The target is a putative LRR receptor-like serine/threonine-protein kinase from Prunus yedoensis var. nudiflora.

Target sequence: MEFLGIVCGHQHKRVTVLDLQSRQLKGRLSPHIGNLSFVRTLHLQNNSFSSNIPQEIGHLFRLRKLDLGNSFFSGDIPVNISLCSSLEYLGLVGNNLSGKLPAEIGSLSMLQVLYARTI

Starting minibinder sequence: MEKRIGDLFDKFDPNGELKILPSGVVVKEGEIFKLKFDPDTNTATLTVANEDKEILRIYIFKREKDGKYRLIKKYV

Folding the sequences together gives this model.
């Protein structure tokens, strides 16, 4: 997933947009995704990830848009997603997620779009 | 700080349904939904679909001053 779609911040080469949608990516979404602390947009939809959504997503405190739809993400939705207090868009449809939507999603005061499936 | 779409989630049924109070609108277990808040109009739109992504029904809510959502329109 590394360099396809990576957009660096203009003066400091920090990644602010990671758009890897529809890239036929497989395997595990690395917990190191949480190290991209400047990222505002993470588009990973339409791939073939086969892992859990890493709890380290919650480290992305500037994240505004997260789309993980139409992949094979499994397991529970991590409660730490509620730490992304700037999140405006959350797309989770088209996965193998188990468990219920965590009630902590209700703390996302900036959330404008939630696209999900009930379990 | 004023919650928008998050006020709807205080009504989640932990047993697999999304229930919107006071209206009583329910998203059933296994249904796909998109919940979108429009801050310009203080409305929330709930679109409910089946697993084939065919739209089953659409609800429009108005967010009131007390933070509760009132159903103002339903499309089947």
């Amino acid at each position: 997933m590394e360099f396809l779609g990576i957009v660096c911040g203009h003066q400091h080469k920090r990644v602010t947009v990671l758009d890897l949608q529809s890239r036929q990516l497989k395997g595990r979404l690395s917990p190191h995704i949480g190290n991209l602390s400047f990222v505002r947009t993470l588009h990973l939809q339409n791939n073939s990830f086969s892992s859990n959504i890493p709890q380290e997503i919650g480290h992305l405190f500037r994240l505004r848009k997260l789309d993980l739809g139409n992949s094979f993400f499994s397991g529970d939705i991590p409660v730490n997603i509620s730490l992304c207090s700037s999140l405006e868009y959350l797309g989770l449809v088209g996965n193998n997620l188990s468990g219920k939507l965590p009630a902590e999603i209700g703390s996302l005061s900036m959330l404008q779009v939630l696209y999900a499936r009930t379990i | 700080m004023e919650k928008r779409i998050g006020d709807l989630f205080d009504k989640f049924d932990p047993n697999g349904e999304l229930k919107i109070l006071p209206s009583g609108v329910v998203v059933k277990e296994g249904e796909i939904f998109k919940l979108k808040f429009d801050p310009d109009t203080n409305t929330a739109t709930l679109t409910v679909a089946n697993e084939d992504k065919e739209i089953l029904r659409i609800y429009i809510f108005k967010r009131e001053k007390d933070g509760k959502y009132r159903l103002i329109k339903k499309y089947v």

Every structure and outcome here is a model's prediction, and none has been tested by experiment.

Step 1. With asparagine 15 to isoleucine and phenylalanine 33 to leucine, does the binder retain, exceed or fall short of its starting affinity?

Result: It is predicted to fall far short, so the starting design remains the parent sequence. Phe33, in the binder's first strand, lies against target Leu101, Leu114, Ala116 and Thr118, while loop residue Asn15 only grazes target Lys100. The variant cannot be placed confidently. Losing the broad aromatic ring is a plausible cause, though neither substitution is tested alone.

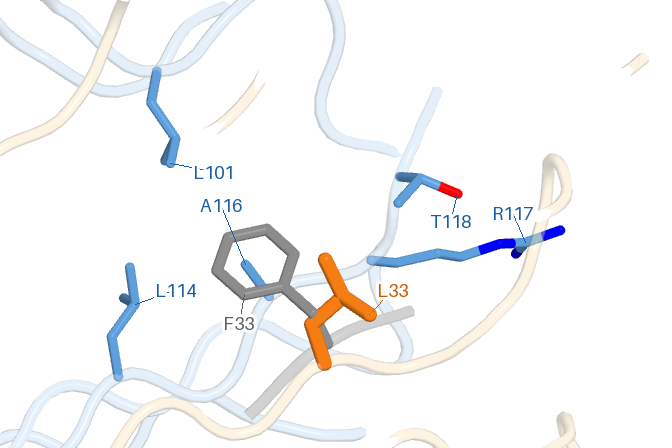
Phenylalanine 33 to leucine beside target Leu101, Leu114, Ala116 and Thr118, with the old side chain gray, the new one orange and target residues blue. In every panel, a dashed line is a polar contact in that particular model; the description keeps to bonds found in a majority of the models.

Step 2. Are phenylalanine 9 to aspartate and lysine 34 to aspartate likely to make the binder stickier?

Result: No, likely far less sticky, and both are dropped. In the parent, loop residue Phe9 rests on target Ile105, Gly106 and Leu114, and strand residue Lys34 lies along target Val113 and Tyr115. No reliable complex emerges for the variant. Short, charged aspartate probably suits these largely nonpolar surfaces poorly.

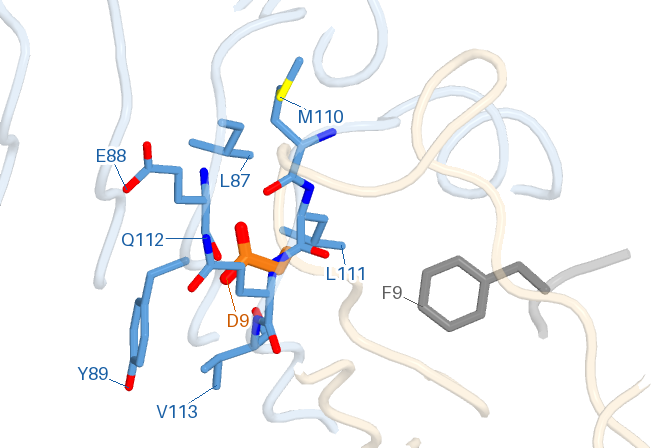
Phenylalanine 9 to aspartate, overlaid on the earlier design's pose, with target Tyr89, Leu111 and Val113 among the residues drawn.

Step 3. What do lysine 3 to arginine and glutamate 51 to phenylalanine in the binder do to the interaction?

Result: Nothing notable; the predicted interaction holds and the parent stays. Both sit in loops. Lys3 brushes target Gly106, Ser107 and Ser109, and arginine brushes only Ser109. Glu51 forms a salt bridge with target Arg117, which phenylalanine replaces with packing against the same residue, suggesting that the charge pair is dispensable.

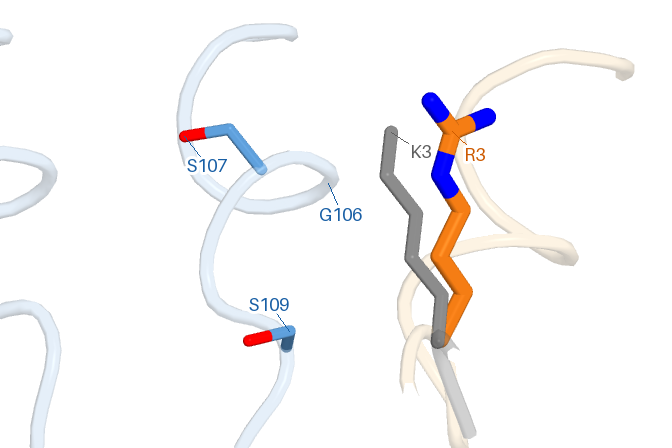
Lysine 3 to arginine near target Gly106, Ser107 and Ser109.

Step 4. Does valine 27 to histidine leave the binder matching, exceeding or falling short of the parent sequence?

Result: Predicted binding falls far short, and valine stays. From a loop just before the first strand, Val27 nestles against target Thr118. With histidine, the model finds no dependable binding position. A larger, more polar ring may not fit where the compact valine does.

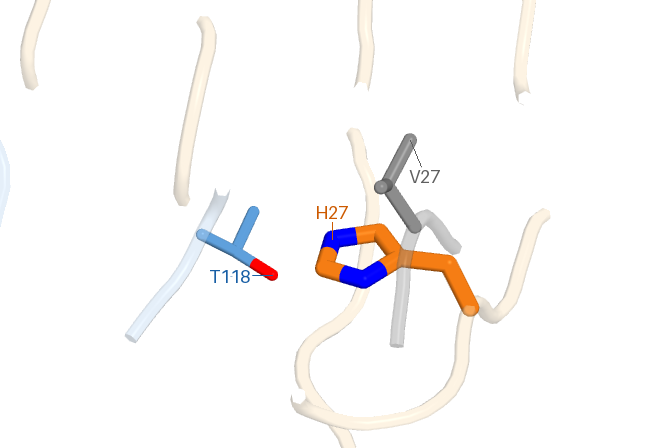
Valine 27 to histidine, overlaid on the earlier design's pose, beside target Thr118.

Step 5. Is glutamate 29 to lysine likely to make the binder stickier?

Result: Yes, likely stickier, and this variant becomes the parent sequence. Either side chain leans on target Ile119 from the loop leading into the strand. The charge reversal may improve the wider electrostatics, but the contacts do not explain the gain.

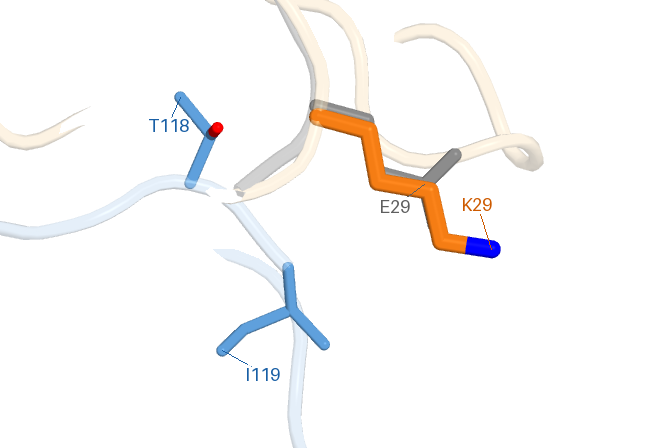
Glutamate 29 to lysine near target Thr118 and Ile119.

Step 6. How does the binder's glutamate 51 to alanine affect the interaction?

Result: The modelled interaction holds, and the parent is unchanged. Glu51 both touches target Arg117 and pairs with its charge, whereas alanine makes no lasting contact. The salt bridge seems to add little, perhaps because water competes well for both partners.

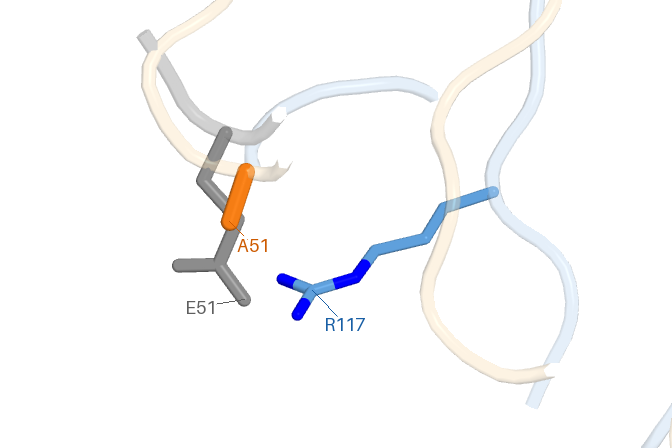
Glutamate 51 to alanine beside target Arg117.

Step 7. With leucine 18 to lysine and phenylalanine 37 to methionine, is the parent's binding retained, exceeded or diminished?

Result: It is predicted to diminish, so neither is kept. Binder loop residue 18 loses its light touch on target Thr118. On the strand, Met37 preserves the backbone hydrogen bond to target Gln112 and adds packing there, while binder Ile5 gains contact with target Gly106. The added contacts bring no net benefit; removing hydrophobic side chains may unsettle the binder's own fold.

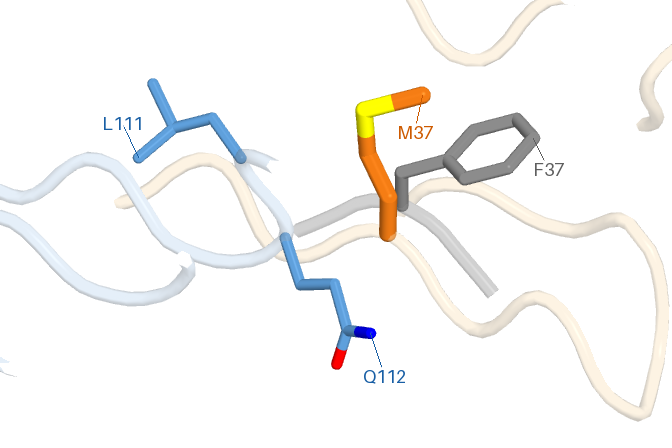
Phenylalanine 37 to methionine near target Leu111 and Gln112.

Step 8. Should proline 14 to glutamine and glycine 16 to methionine make the binder stickier?

Result: No, likely less sticky, and the parent stands. Gln14 skims target Lys100 just as proline does. Gly16 lies at the fringe of target Thr118 and Ile119, while methionine presses against Lys100 and Ile119. Proline and glycine have unusual backbone preferences, so replacing them may cost this loop more than the new packing repays.

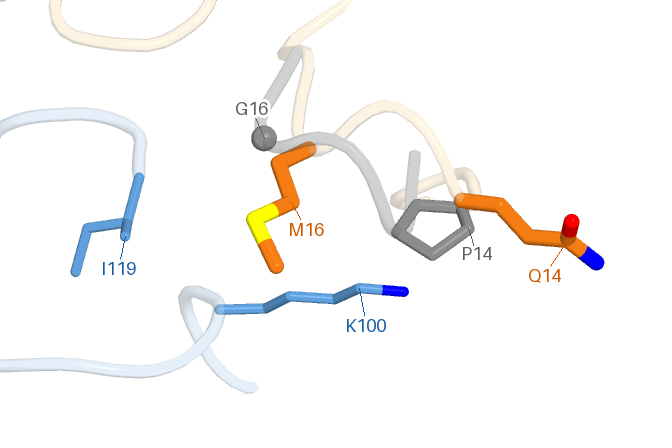
Glycine 16 to methionine and proline 14 to glutamine near target Lys100 and Ile119.

Step 9. What does isoleucine 32 to glutamate in the binder's strand do to the interaction?

Result: Little changes in the prediction, and isoleucine stays. Ile32 covers target Val93, Tyr115 and Arg117. Glutamate keeps Val93 and Arg117 but leaves Tyr115, and binder Glu31 loses a backbone hydrogen bond to target Thr118. Attraction to the positive Arg117 might offset these losses, although no salt bridge appears.

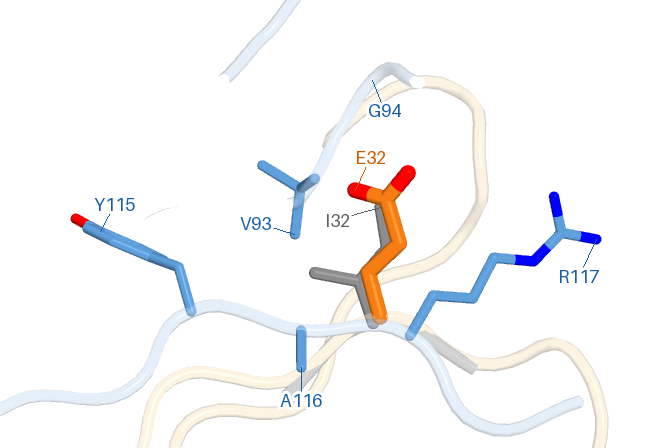
Isoleucine 32 to glutamate among target Val93, Tyr115 and Arg117.

Step 10. Does the isoleucine 32 to methionine variant retain, exceed or fall short of the parent's binding?

Result: It falls short in the model and is set aside. Methionine also reaches target Val93 and Arg117 without Tyr115. Since glutamate gives up Tyr115 at no evident cost, that loss is an incomplete explanation. Methionine may sacrifice isoleucine's strand-favoring shape without offering a compensating charge.

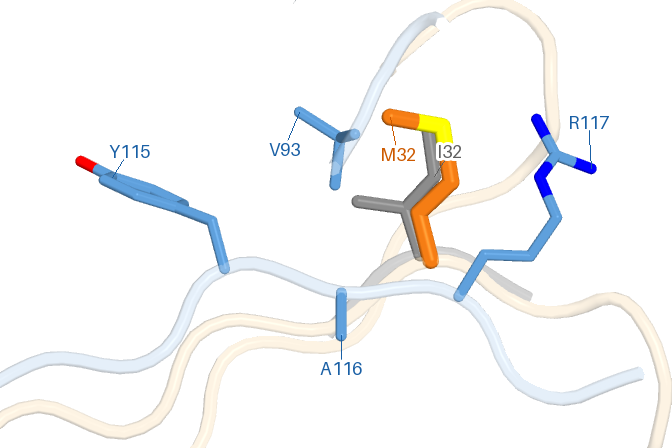
Isoleucine 32 to methionine among target Val93, Tyr115 and Arg117.

Step 11. Is the binder likely to be stickier with phenylalanine 33 to isoleucine and lysine 34 to methionine?

Result: No, likely much less sticky, and both are discarded. Ile33 keeps its packing and backbone hydrogen bond with target Ala116 but loses the ring's reach to Leu101, Leu114, Arg117 and Thr118. Met34 preserves lysine's contacts with target Val113 and Tyr115. As in step 1, suspicion falls on losing Phe33, though again a second substitution accompanies it.

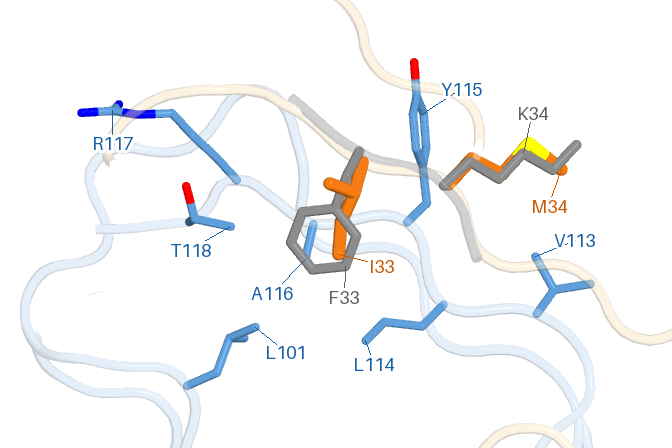
Phenylalanine 33 to isoleucine and lysine 34 to methionine beside target Leu101 and the stretch from Val113 to Thr118.

Step 12. What happens to the interaction when the binder takes glycine 16 to alanine and isoleucine 32 to threonine?

Result: It is predicted to loosen, so the parent is kept. Ala16 still grazes target Thr118 but no longer Ile119. Thr32 holds target Val93 and Tyr115 and loses Arg117, while binder Met1 picks up target Met110. Either the smaller, more polar strand residue or the loss of glycine's flexibility could be responsible.

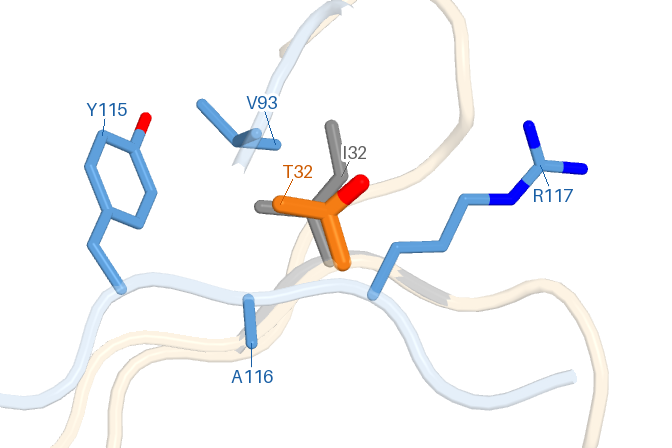
Isoleucine 32 to threonine among target Val93, Tyr115 and Arg117.

Step 13. With phenylalanine 12 to leucine and glutamate 51 to alanine, does the binder match, surpass or trail the parent sequence?

Result: It is expected to match the parent, which stays in place. Loop residue Phe12 sits against target Leu101, whereas leucine only brushes Leu101, Pro102 and Ala103. Ala51 again gives up target Arg117. Because that substitution is neutral alone, position 12 appears to tolerate a smaller hydrophobic side chain.

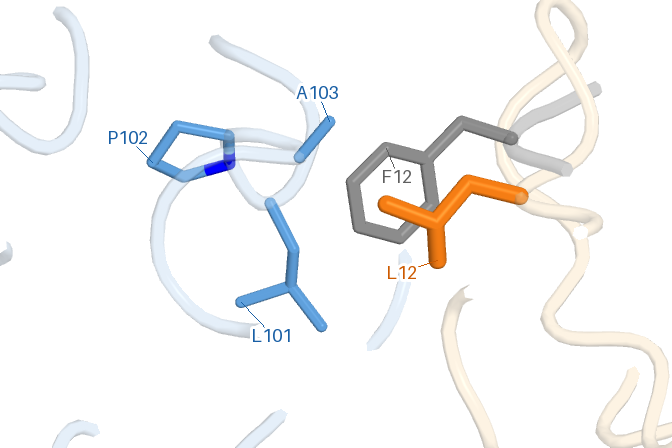
Phenylalanine 12 to leucine near target Leu101, Pro102 and Ala103.

Step 14. Are isoleucine 5 to threonine and isoleucine 32 to valine likely to make the binder stickier?

Result: No, likely less sticky, and neither is carried forward. Thr5 keeps its loop's contact with target Leu111 and adds a hydrogen bond to the backbone of Leu108. Val32 retains target Val93, Tyr115 and Arg117. The contacts show no clear cause, although both substitutions reduce the nonpolar surface available for burial.

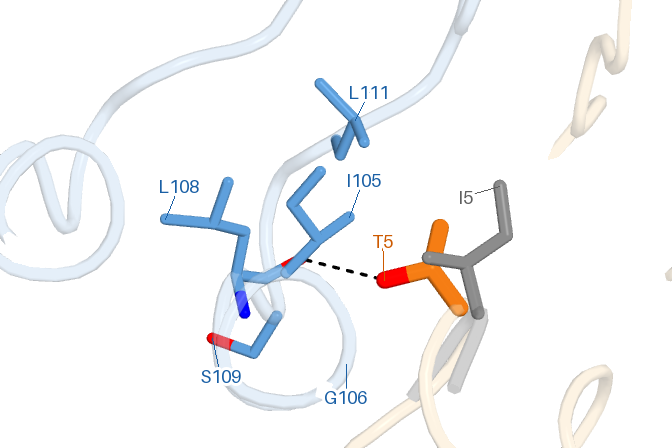
Isoleucine 5 to threonine near target Leu108 and Leu111.

Step 15. What does glycine 6 to tyrosine in the binder do to the interaction?

Result: It loosens the computed interaction, and glycine stays. Gly6, in a loop, only just meets Gly106 in a target helix, while tyrosine lies firmly against it. The ring may crowd this close approach, or the loop may need glycine's backbone freedom.

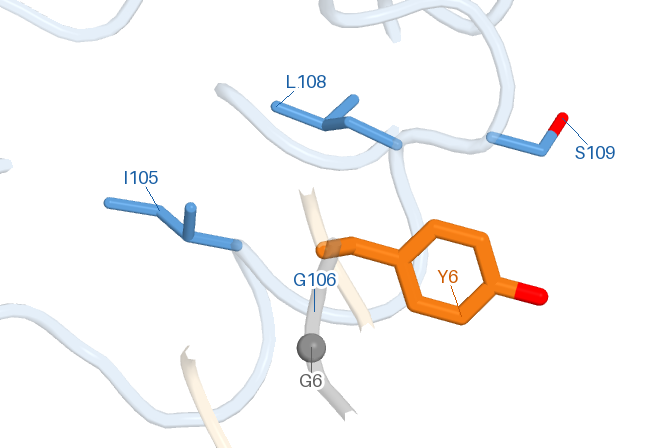
Glycine 6 to tyrosine near target Ile105, Gly106 and Ser109.

Step 16. Does a binder with glutamate 2 to lysine and leucine 35 to isoleucine retain, exceed or fall short of the parent's binding?

Result: It is predicted to exceed it, and both enter the parent sequence. Loop residue Glu2 has no lasting target contact, whereas lysine brushes Ser109. Ile35 keeps the backbone hydrogen bond with target Leu114, and binder Phe37 now rests against target Gln112. Isoleucine, branched close to the backbone, may steady the strand, but the credit belongs to the pair.

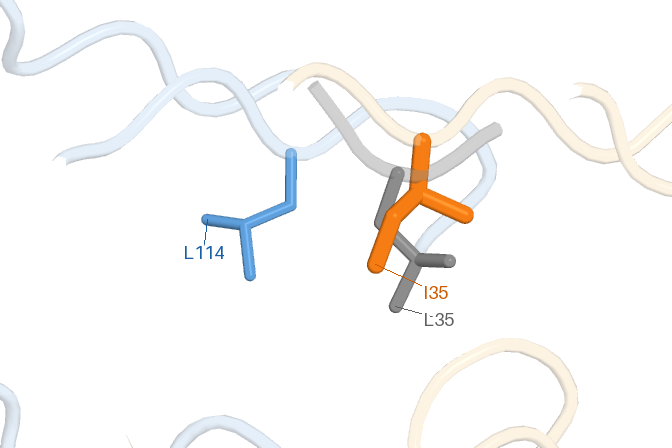
Leucine 35 to isoleucine beside target Leu114.

Step 17. Will leucine 21 to alanine and proline 22 to asparagine likely make the binder stickier?

Result: Yes, likely stickier, and this becomes the parent sequence. Neither loop position makes steady contact with the target before or after. The contacts therefore offer no explanation, and any benefit presumably comes through the binder's own shape.

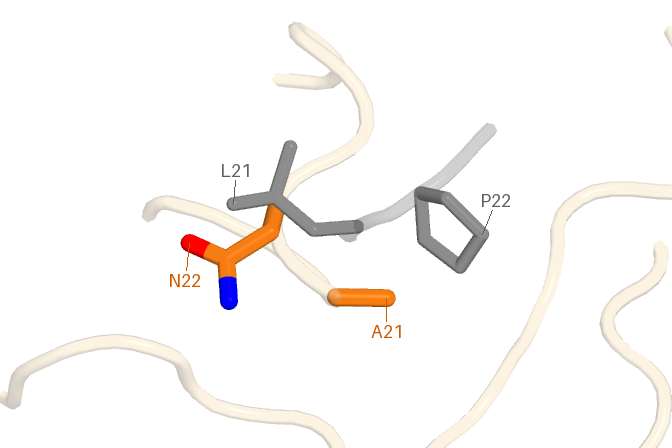
Leucine 21 to alanine and proline 22 to asparagine, with no target residue close enough to draw.

Step 18. How does the binder's isoleucine 32 to leucine affect the interaction?

Result: The predicted interaction loosens, so isoleucine remains. Leucine keeps target Val93 and Arg117 but misses Tyr115, and binder Arg4 loses contact with target Met110. Leucine matches isoleucine in size, which suggests that, as with methionine, shape matters among the nonpolar choices here.

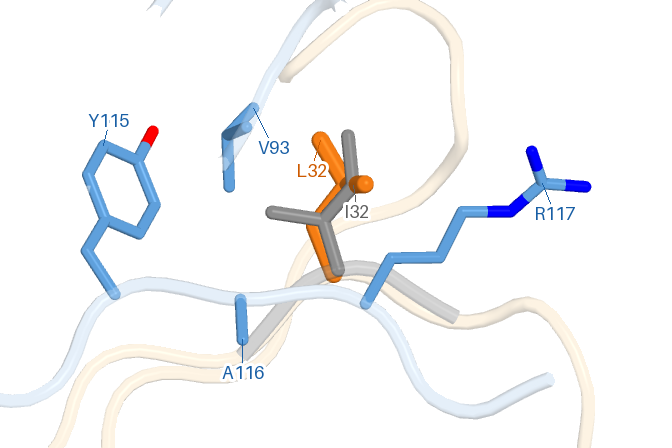
Isoleucine 32 to leucine among target Val93, Tyr115 and Arg117.

Step 19. Does arginine 4 to tyrosine keep, raise or lower the binder's affinity relative to the parent sequence?

Result: Predicted affinity stays about the same, and arginine is kept. From its loop, Arg4 lies against target Met110 and Gln112, while tyrosine only skims Ser109 and Leu111. Arginine's contacts at this edge appear to be expendable.

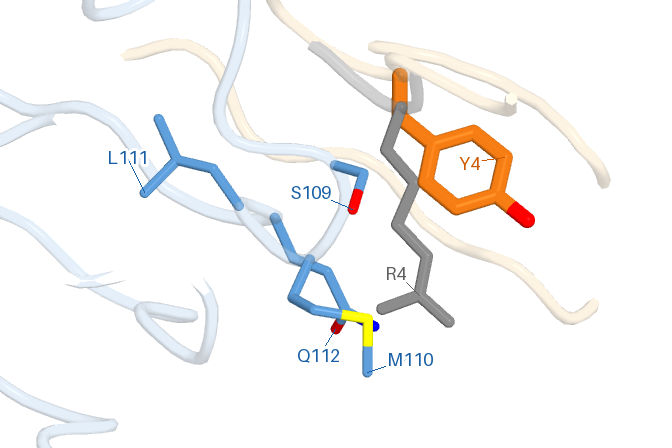
Arginine 4 to tyrosine near target Ser109, Met110, Leu111 and Gln112.

The best design overall comes from step 17. It carries glutamate 2 to lysine, leucine 21 to alanine, proline 22 to asparagine, glutamate 29 to lysine and leucine 35 to isoleucine. It is predicted to bind far better than the starting design, with a confidently modelled interface.

Final sequence: MKKRIGDLFDKFDPNGELKIANSGVVVKKGEIFKIKFDPDTNTATLTVANEDKEILRIYIFKREKDGKYRLIKKYV

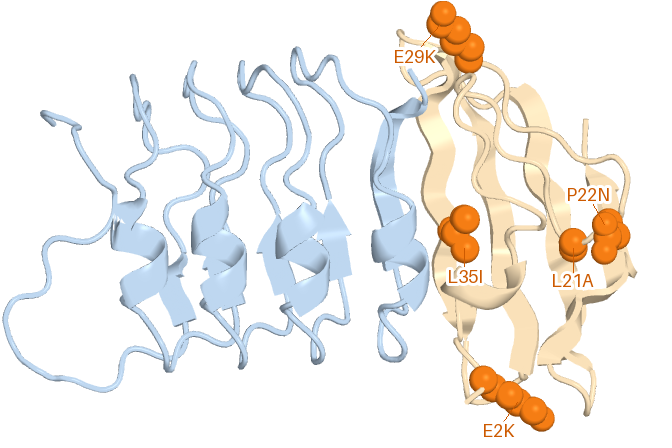
The final complex, with the target pale blue, the binder pale orange and side chains that differ from the start as orange spheres.

What does this target want from a binder? The predictions favor a strand, here Gly30 to Phe37, that pairs by backbone hydrogen bonds with target Gln112, Leu114, Ala116 and Thr118. On that strand they favor aromatic Phe33 spreading over target Leu101 and Leu114, a long side chain such as Lys34 along target Val113 and Tyr115, and isoleucine at 32, where only glutamate does about as well. Around it they favor compact Val27 against target Thr118, lysine at 29, and hydrophobic residues at binder positions 5 and 12. Lys2 with Ile35, and Ala21 with Asn22, are supported only as pairs. Binder positions 3, 4 and 51 appear permissive.

The predictions argue against histidine at binder position 27, tyrosine at 6, and methionine or leucine at 32. On the weaker evidence of paired substitutions, they also discourage shrinking Phe33, placing aspartate at 9 and 34, and replacing Gly16. Several variants gain contacts yet lose predicted affinity, so preserving the fit of the strand and its neighboring loops looks more useful than simply touching more of the target.